The target is a TetR family transcriptional regulator from Actinomycetes.

Target sequence: MSSLGRIQRTAVGLFAVRGFAATGIREISRGANLNSATLYHYAGGKEELLATIMRACLTELVRAGTDAVEATGDPAVQLVRLVRAHVAVEAINPLTARVTDREVHSLTGANHVEIMRLRDQYEGLFRDVLGLGAAVGEFQLTDPRITRLALIEMCNGVANWYSPDGPLAVPDLAARFAELAGRMVGSRQVTADEYAPDIEVPRLESEPSHEEVPA

Starting nanobody (VHH), numbered sequentially along the chain: QVQLVESGGGSAQPGGSLRLSCAVSGSLSNLDAVGWFRQAPGKQRELVARISVKNGKINYADSVKGRFTISRDNGWNTVYLQSNSLKPEDSAVYYCNVRLIPPTTGLLEQYWGQGTQVTVSS

Folding the sequences together gives this model.
Amino acid sequence: MSSLGRIQRTAVGLFAVRGFAATGIREISRGANLNSATLYHYAGGKEELLATIMRACLTELVRAGTDAVEATGDPAVQLVRLVRAHVAVEAINPLTARVTDREVHSLTGANHVEIMRLRDQYEGLFRDVLGLGAAVGEFQLTDPRITRLALIEMCNGVANWYSPDGPLAVPDLAARFAELAGRMVGSRQVTADEYAPDIEVPRLESEPSHEEVPA
Amino acid sequence: QVQLVESGGGSAQPGGSLRLSCAVSGSLSNLDAVGWFRQAPGKQRELVARISVKNGKINYADSVKGRFTISRDNGWNTVYLQSNSLKPEDSAVYYCNVRLIPPTTGLLEQYWGQGTQVTVSS
Repeated sequence: MSSLGRIQRTAVGLFAVRGFAATGIREISRGANLNSATLYHYAGGKEELLATIMRACLTELVRAGTDAVEATGDPAVQLVRLVRAHVAVEAINPLTARVTDREVHSLTGANHVEIMRLRDQYEGLFRDVLGLGAAVGEFQLTDPRITRLALIEMCNGVANWYSPDGPLAVPDLAARFAELAGRMVGSRQVTADEYAPDIEVPRLESEPSHEEVPA
Repeated sequence: QVQLVESGGGSAQPGGSLRLSCAVSGSLSNLDAVGWFRQAPGKQRELVARISVKNGKINYADSVKGRFTISRDNGWNTVYLQSNSLKPEDSAVYYCNVRLIPPTTGLLEQYWGQGTQVTVSS
């Protein structure tokens, strides 16, 4: 594992438990078993480290979501694939996903602008799918903007409560969330043959192991 | 800053073949994927085939599996689509696509050619 990966995992564990503002650079250095000069060499400081972590997470969401929707022109299938991909990212990378969602306002200047552009790009995938589905009569939307926000927030919640030790594996969880999304928009049922195969979603370098999370 | 020019389209009989080519120029730093899409009249543009640059994985639409083959040169400056056993439902405008993900921004950038028409007689 790389030194940057170790720094990122330590930072995510601390940010998720204590928040960005309450986490000091010295705590991150100590947790990563590095001195502060070495941490600055690899990461550039606390805010730059947060931005790097968030960029990687959002880039993966955009890549996975783009792959999910481009496989078909059918908006019902696009929505199912997009929701399944989002749920998978949240379930596999829960602490990184929480930090990425929760800490946007901890960024300033160019970092904030950059991360907001990535968030906008990702949300655009949902907007475009919902827009297409409404235009062709597949979806029944009373408020497309609120529907988009509700879908994303519903999926984001997975990071807060999903346990791999529970009764649902990630593919089954994703199927349940895709069904809920379809009901929300009035879409037809989509079969597994139509949405398969799922997009492969990696564990991000920033996602700490259970042992790497502070008490 | 990336330019794509498709060629090789035209008319074919059912069961025939066409070879599409895409010349790719400009900066290809941070290339993530190359691919072919198609759009029939009144339909949405859909993926036909894609090569992931990182791992070489190739994805085909179910409707073309076993009939179409995507390939590329070593420098990623030319992308090909060998289209065999053509059917009338393959008639569409075919677009070459490249995808970049610059590490400095993380933003996904897509570039499209102007398209080349493929017409298969019914």

All structures and binding outcomes here are computed predictions, and none has been measured experimentally.

## Round 1: S52R

Relative to the starting design, S52R makes the nanobody a better predicted binder of the target. S52, in CDR2, has no stable contact with the target, whereas the longer, positively charged arginine forms a salt bridge with the target's D67. That acidic residue already pairs with the binder's R50 and R99.

The new arginine also comes close to a like charge, the target's R63, and the binder's L107 stops packing against the target's Q121. The salt bridge appears to outweigh both costs, and S52R is carried forward.

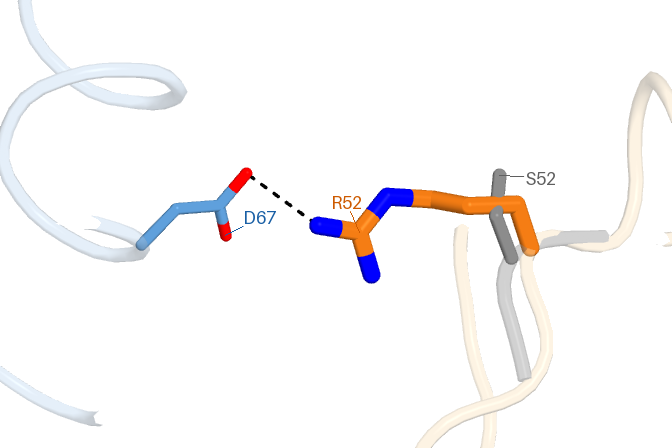
S52R beside the target's D67, with the old side chain in gray, the new one in orange and target residues in blue. Here and below, any dashes link polar atoms that lie close in one sampled model; the text counts only contacts that most of the models share.

## Round 2: L108M

The computed effect of L108M on the best design so far is favorable for binding. In CDR3, L108 rests against the target's V62 and T66 and makes a backbone hydrogen bond to its Q121. Methionine keeps all of these and also packs against the target's R63.

Methionine is hydrophobic like leucine, but unbranched and more flexible, which may let it settle better along this helical surface. L108M is kept alongside S52R.

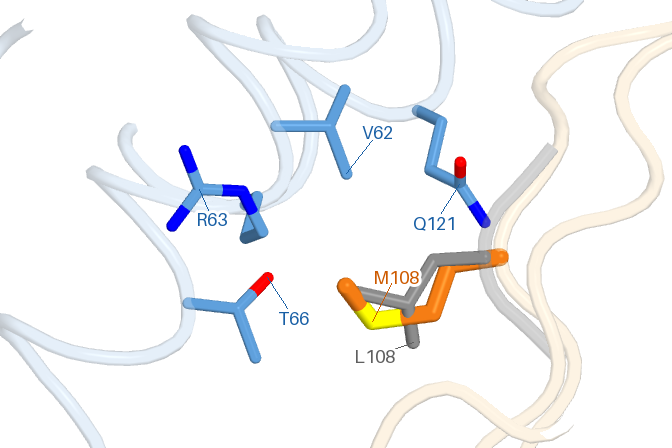
L108M with the target's V62, R63, T66 and Q121.

## Round 3: I101F and L107R

Engineered into the best design so far, the CDR3 mutations I101F and L107R are predicted to loosen binding greatly. I101 only grazes the target's T59, while the larger phenylalanine packs against both T59 and R63. L107 lies on the target's R117 and L118. Arginine in its place still packs against R117, but gives up L118 and brings positive charges together.

The binder also loses backbone hydrogen bonds from G106 to the target's T59 and from M108 to its Q121. Charge repulsion or a bulky ring could each unsettle the loop, and this round cannot separate them. Neither mutation is kept.

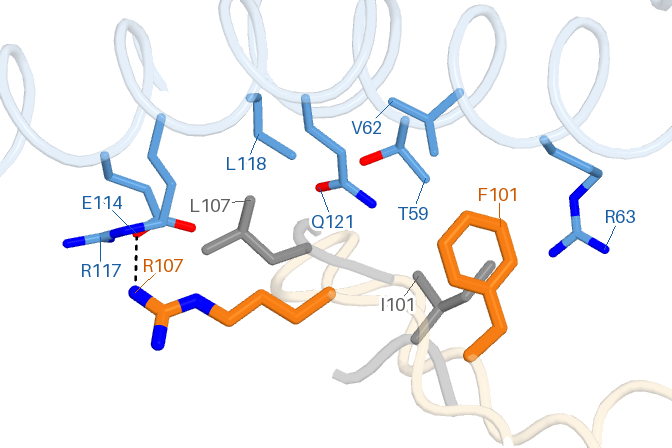
I101F and L107R with the target's T59, R63, R117 and L118 among the surrounding residues.

## Round 4: I101L and T105Q

Compared with the best design so far, I101L with T105Q gives a much poorer predicted binder. Leucine at CDR3 position 101 brushes the target's T59 just as isoleucine does. Further along the loop, T105 lightly touches the target's R55 and L118, while the longer glutamine makes a backbone hydrogen bond to the target's E114.

The binder's P102 gains packing on the target's T59, but G106 loses its backbone hydrogen bond to that residue. This suggests a shift in the loop that the new contacts do not make up for, though either mutation could cause it. Both are dropped.

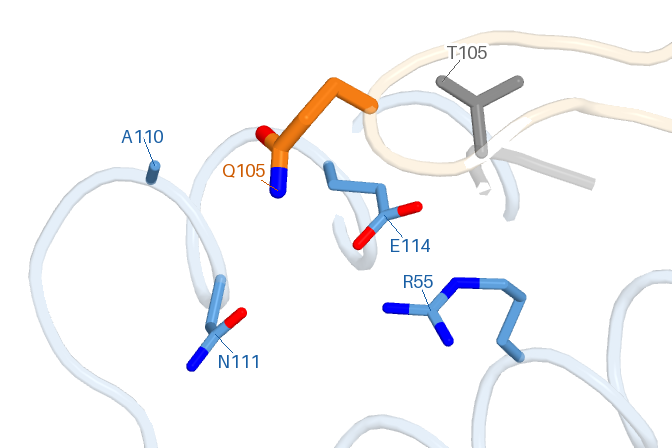
T105Q with the target's R55, A110, N111 and E114.

## Round 5: D32E and Q110K

Together, D32E and Q110K have a favorable predicted effect on binding relative to the best design so far. D32, in CDR1, makes no lasting contact, and the longer glutamate just reaches the target's R63. In CDR3, Q110 hydrogen-bonds to the target's E70, and lysine turns that contact into a salt bridge.

The binder's I101 now packs against the target's T59, while M108 loses its contact with the target's R63. More positive charge beside the target's acidic D67 and E70 is a plausible source of the gain, but neither mutation is tested alone. Both are carried forward, joining S52R and L108M.

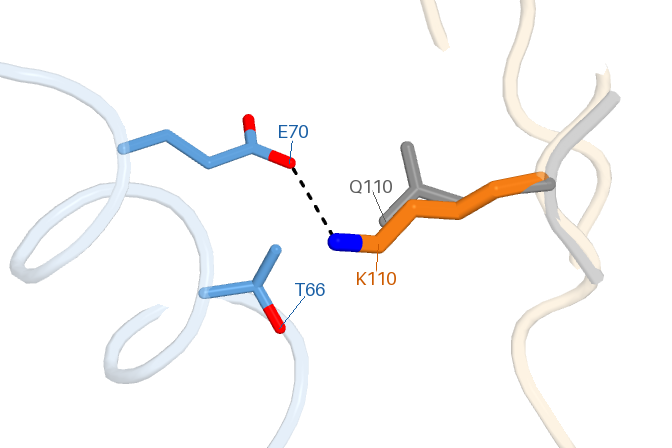
Q110K with the target's T66 and E70.

## Round 6: M108S

Introduced into the best design so far, M108S is expected to weaken binding severely. M108 covers the target's V62 and T66 and makes a backbone hydrogen bond to its Q121. With serine, the binder has no reliably predicted placement on the target, so there are no new contacts to compare.

Leucine and methionine both support a bound structure, which suggests that this position needs a sizable hydrophobic side chain that small, polar serine cannot supply. M108 stays.

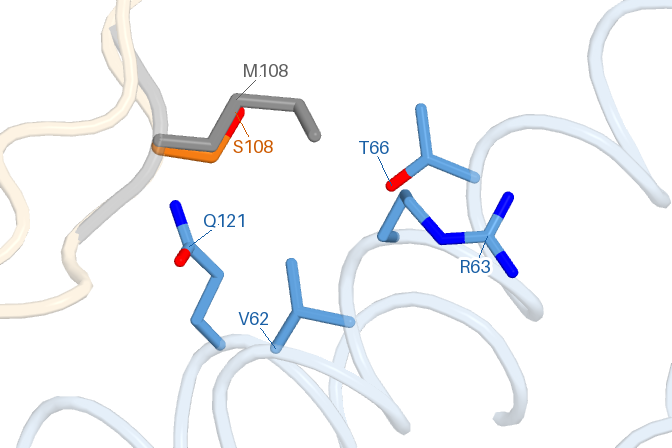
M108S with the target's V62, R63, T66 and Q121.

## Round 7: T105K

Against the best design so far, T105K makes the nanobody a far poorer binder in the prediction. T105 sits in light contact with the target's R55, E114 and L118. Lysine still grazes R55 and E114, but leaves L118 and forms no salt bridge with E114. Elsewhere, the binder's L107 regains packing on the target's Q121.

These small changes do not explain so large a drop. One possibility, which also fits the glutamine in round 4, is that compact, branched threonine supports the loop's shape better than a long side chain does. T105 is retained.

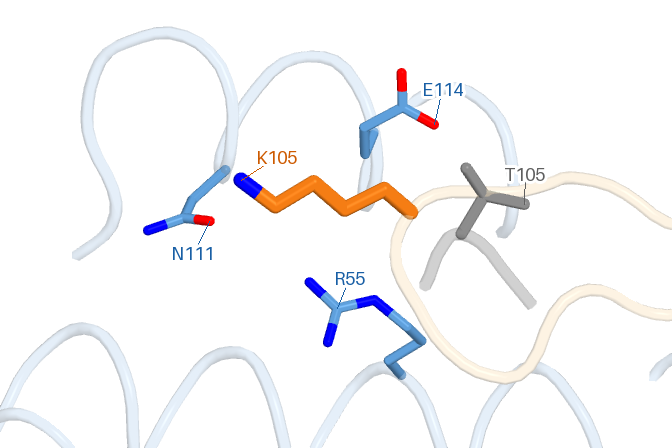
T105K with the target's R55, N111 and E114.

## Round 8: G106E

The modelled effect of G106E on the best design so far is strongly unfavorable for binding. G106, in CDR3, makes a backbone hydrogen bond to the target's T59. Glutamate loses this bond, and instead packs against the target's R55 and forms a salt bridge with it.

Even a well-matched charge pair does not compensate here. Having no side chain, glycine can approach a helix closely and adopt backbone angles that are difficult for other residues, and the loop probably relies on one of these properties. G106E is discarded.

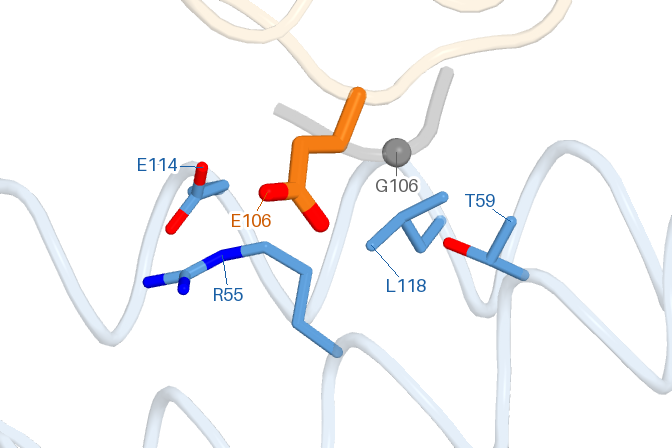
G106E with the target's R55, T59, E114 and L118.

## Round 9: E32Q and L107Q

Built into the best design so far, E32Q and L107Q are predicted to loosen binding sharply. Neutral glutamine at CDR1 position 32 loses the faint contact that glutamate has with the target's R63. Glutamine at 107 still packs against the target's R117 and hydrogen-bonds to its backbone, but lacks leucine's contact with the target's L118.

The binder's I101 and G106 both lose hold of the target's T59, while R99 gains packing on the target's T66 and M108 on its R63. Trading a hydrophobic contact for a polar one may displace CDR3, although E32Q could contribute too. Neither mutation is carried forward.

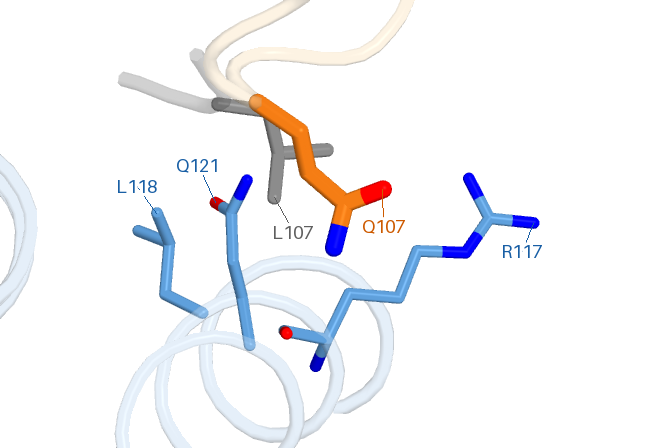
L107Q with the target's R117, L118 and Q121.

## Round 10: K57V and G106Q

Relative to the best design so far, K57V with G106Q yields a poorer predicted binder. K57, in CDR2, forms a salt bridge with E200 in a target loop, and the short, uncharged valine finds no steady partner. Glutamine at 106 packs against the target's R55 and L118 but lacks glycine's backbone hydrogen bond to the target's T59.

The binder's I101 also comes off T59, while R99 and L107 gain packing on the target's T66 and Q121, respectively. Each mutation removes a polar interaction, so either may account for the decline. Both are dropped.

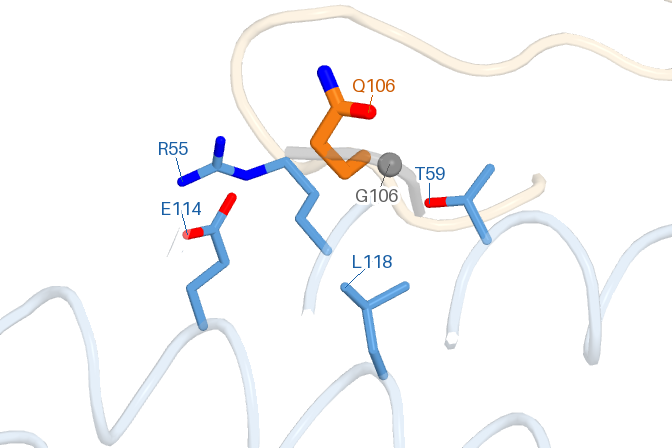
G106Q with the target's R55, T59, E114 and L118.

## Round 11: T104V and L107D

In the best design so far, T104V with L107D has a strongly unfavorable computed effect on binding. Valine at CDR3 position 104 is close to threonine in shape and keeps the backbone hydrogen bond to the target's R55. Aspartate at 107 replaces leucine's packing on the target's R117 and L118 with a salt bridge to R117 and a hydrogen bond to the target's Q121.

The binder's M108 loses its own backbone bond to Q121 and gains contact with the target's R63. Although T104V is not ruled out, the contacts point toward position 107, where a complementary charge seems a poor substitute for hydrophobic packing. Neither mutation is kept.

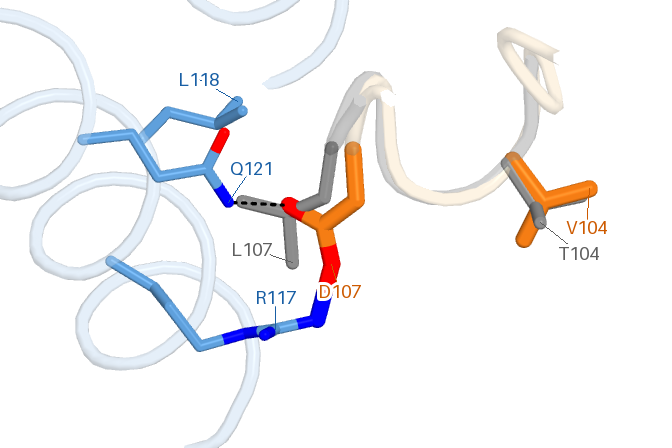
L107D and T104V, shown with the target's R117, L118 and Q121.

## Round 12: R50K and G106A

Added to the best design so far, R50K and G106A are expected to loosen binding. R50, in CDR2, forms salt bridges with the target's D67 and E70. Lysine has the same charge but lacks arginine's broad guanidinium group, and it pairs only with D67.

Alanine at 106 packs against the target's R55 and L118, and the binder's L107 picks up the target's Q121. Yet even with a side chain this small, the backbone hydrogen bond to the target's T59 is gone. Either lost interaction could explain the result, and R50 and G106 stay.

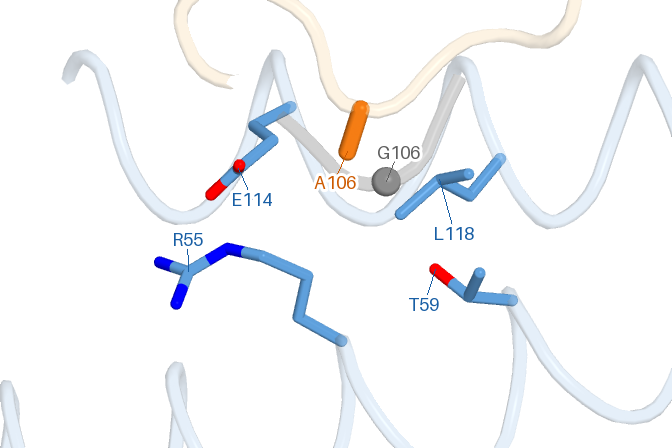
G106A with the target's R55, T59, E114 and L118.

## Round 13: G106D and L107R

Compared with the best design so far, G106D with L107R makes the nanobody a much poorer predicted binder. The original glycine bonds through its backbone to the target's T59, and the leucine lies against the target's R117 and L118. With both replaced by charged residues, the prediction does not settle on a trustworthy complex.

The variant's contacts therefore cannot explain the result, though it agrees with the earlier rounds that change either position. Both mutations are discarded.

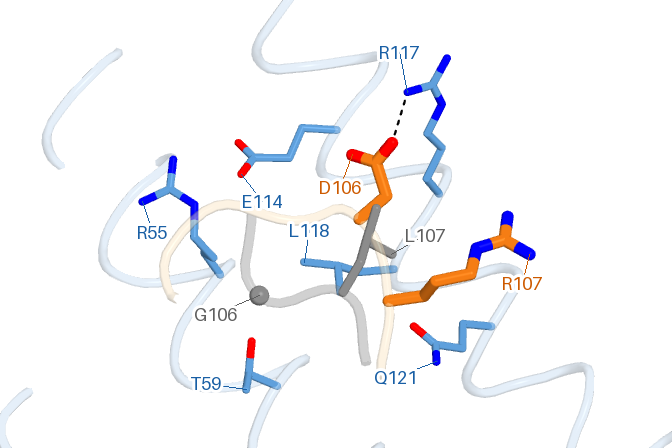
G106D and L107R with the target's R55, T59, E114, R117, L118 and Q121.

## Round 14: R50V and R52E

For the best design so far, the predicted effect of R50V with R52E is highly unfavorable for binding. These CDR2 arginines both pair with the target's D67, and R50 also pairs with its E70. Once they are replaced, no binding arrangement is predicted with confidence.

Glutamate at 52 might seem a good match for the target's nearby R63, but it would also face D67, and valine cannot form salt bridges. The likely problem is the loss of positive charge over this acidic patch. Both arginines are retained.

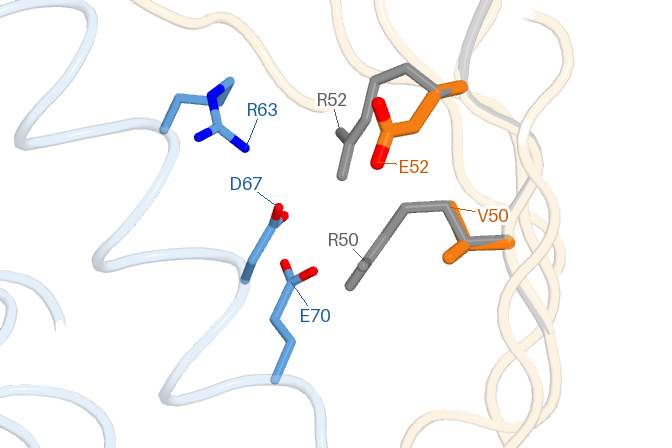
R50V and R52E, laid onto the earlier design's pose, with the target's R63, D67 and E70.

## Round 15: R52H and I101S

Engineered into the best design so far, R52H and I101S greatly loosen predicted binding. Histidine is shorter than arginine and mostly neutral. At position 52 it avoids the like charge of the target's R63, but offers the target's D67 a hydrogen bond in place of a salt bridge.

Serine at 101 loses isoleucine's packing on the target's T59, and the binder's G106 loses its backbone bond there as well. The binder's L47, R50 and R99 gain packing on the target's A71, D67 and T66, respectively, which apparently does not offset these losses. The two mutations' effects cannot be separated, and neither is kept.

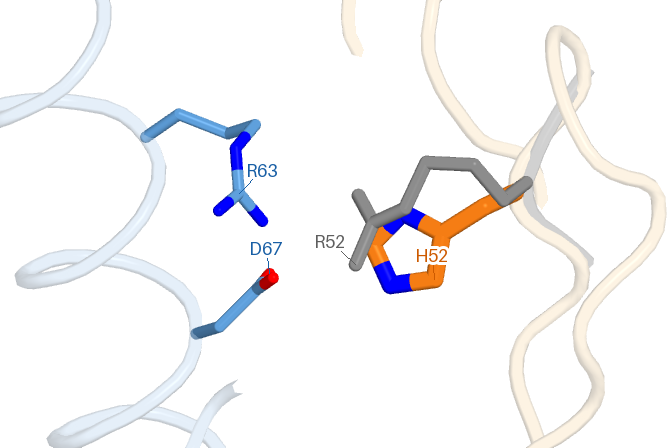
R52H with the target's R63 and D67.

## Round 16: R50I and L107I

Relative to the best design so far, R50I with L107I gives a poorer predicted binder. Isoleucine at 50 has no stable contact, so arginine's salt bridges to the target's D67 and E70 disappear. Isoleucine at 107 packs against the target's R117 and L118 just as leucine does.

The lost salt bridges are the more evident explanation, though L107I is not tested alone. The decline is milder than in the rounds with a polar or charged residue at 107, consistent with a preference for hydrophobic side chains there. Both mutations are dropped.

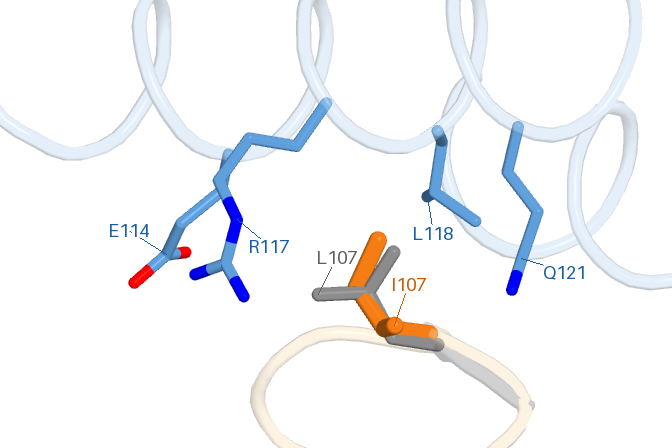
L107I with the target's E114, R117, L118 and Q121.

## The best design

The best design overall comes from round 5 and carries D32E, S52R, L108M and Q110K. It is predicted to bind far better than the starting nanobody, and its interface is modelled with confidence.

Final sequence: QVQLVESGGGSAQPGGSLRLSCAVSGSLSNLEAVGWFRQAPGKQRELVARIRVKNGKINYADSVKGRFTISRDNGWNTVYLQSNSLKPEDSAVYYCNVRLIPPTTGLMEKYWGQGTQVTVSS

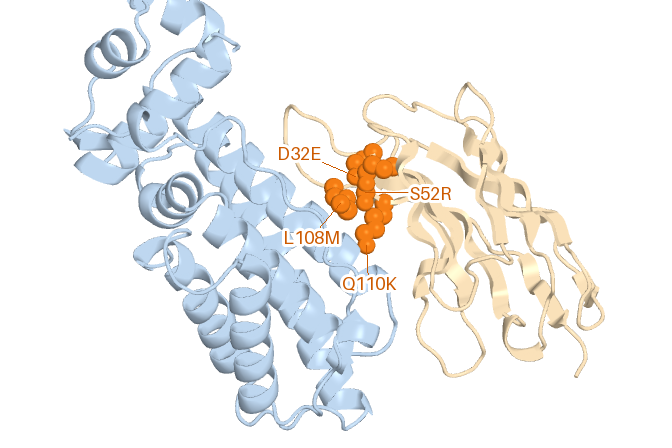
The whole final complex, with the target in pale blue, the binder in pale orange and the side chains that differ from the start as orange spheres.

## What the target wants from a binder

The predictions favor long, positively charged side chains around the target's helical D67 and E70. The binder's R50 and R99 pair with both, R52 with D67 and K110 with E70, while K57 reaches the target's E200. Variants that remove a charge at 50, 52 or 57 all fare worse, though always in combination with another mutation.

In CDR3, the predictions favor hydrophobic packing: methionine at 108 on the target's V62 and T66, leucine at 107 on its R117 and L118, and isoleucine at 101 on its T59. They also favor threonine at 105 and glycine at 106, in a loop held by backbone hydrogen bonds from T104, G106 and M108 to the target's R55, T59 and Q121, respectively.

The binder's framework contributes too, although no round varies it. F37 and L47 meet the target's E70, E46 packs against its T72, and Q44 rests on its G73 and L132.

The predictions argue against any side chain at 106, long side chains at 105, polar or charged ones at 107, and a small polar one at 108. A new salt bridge is favored where it adds to the cluster around the target's D67 and E70, but not where it costs CDR3 its hydrophobic packing or backbone hydrogen bonds.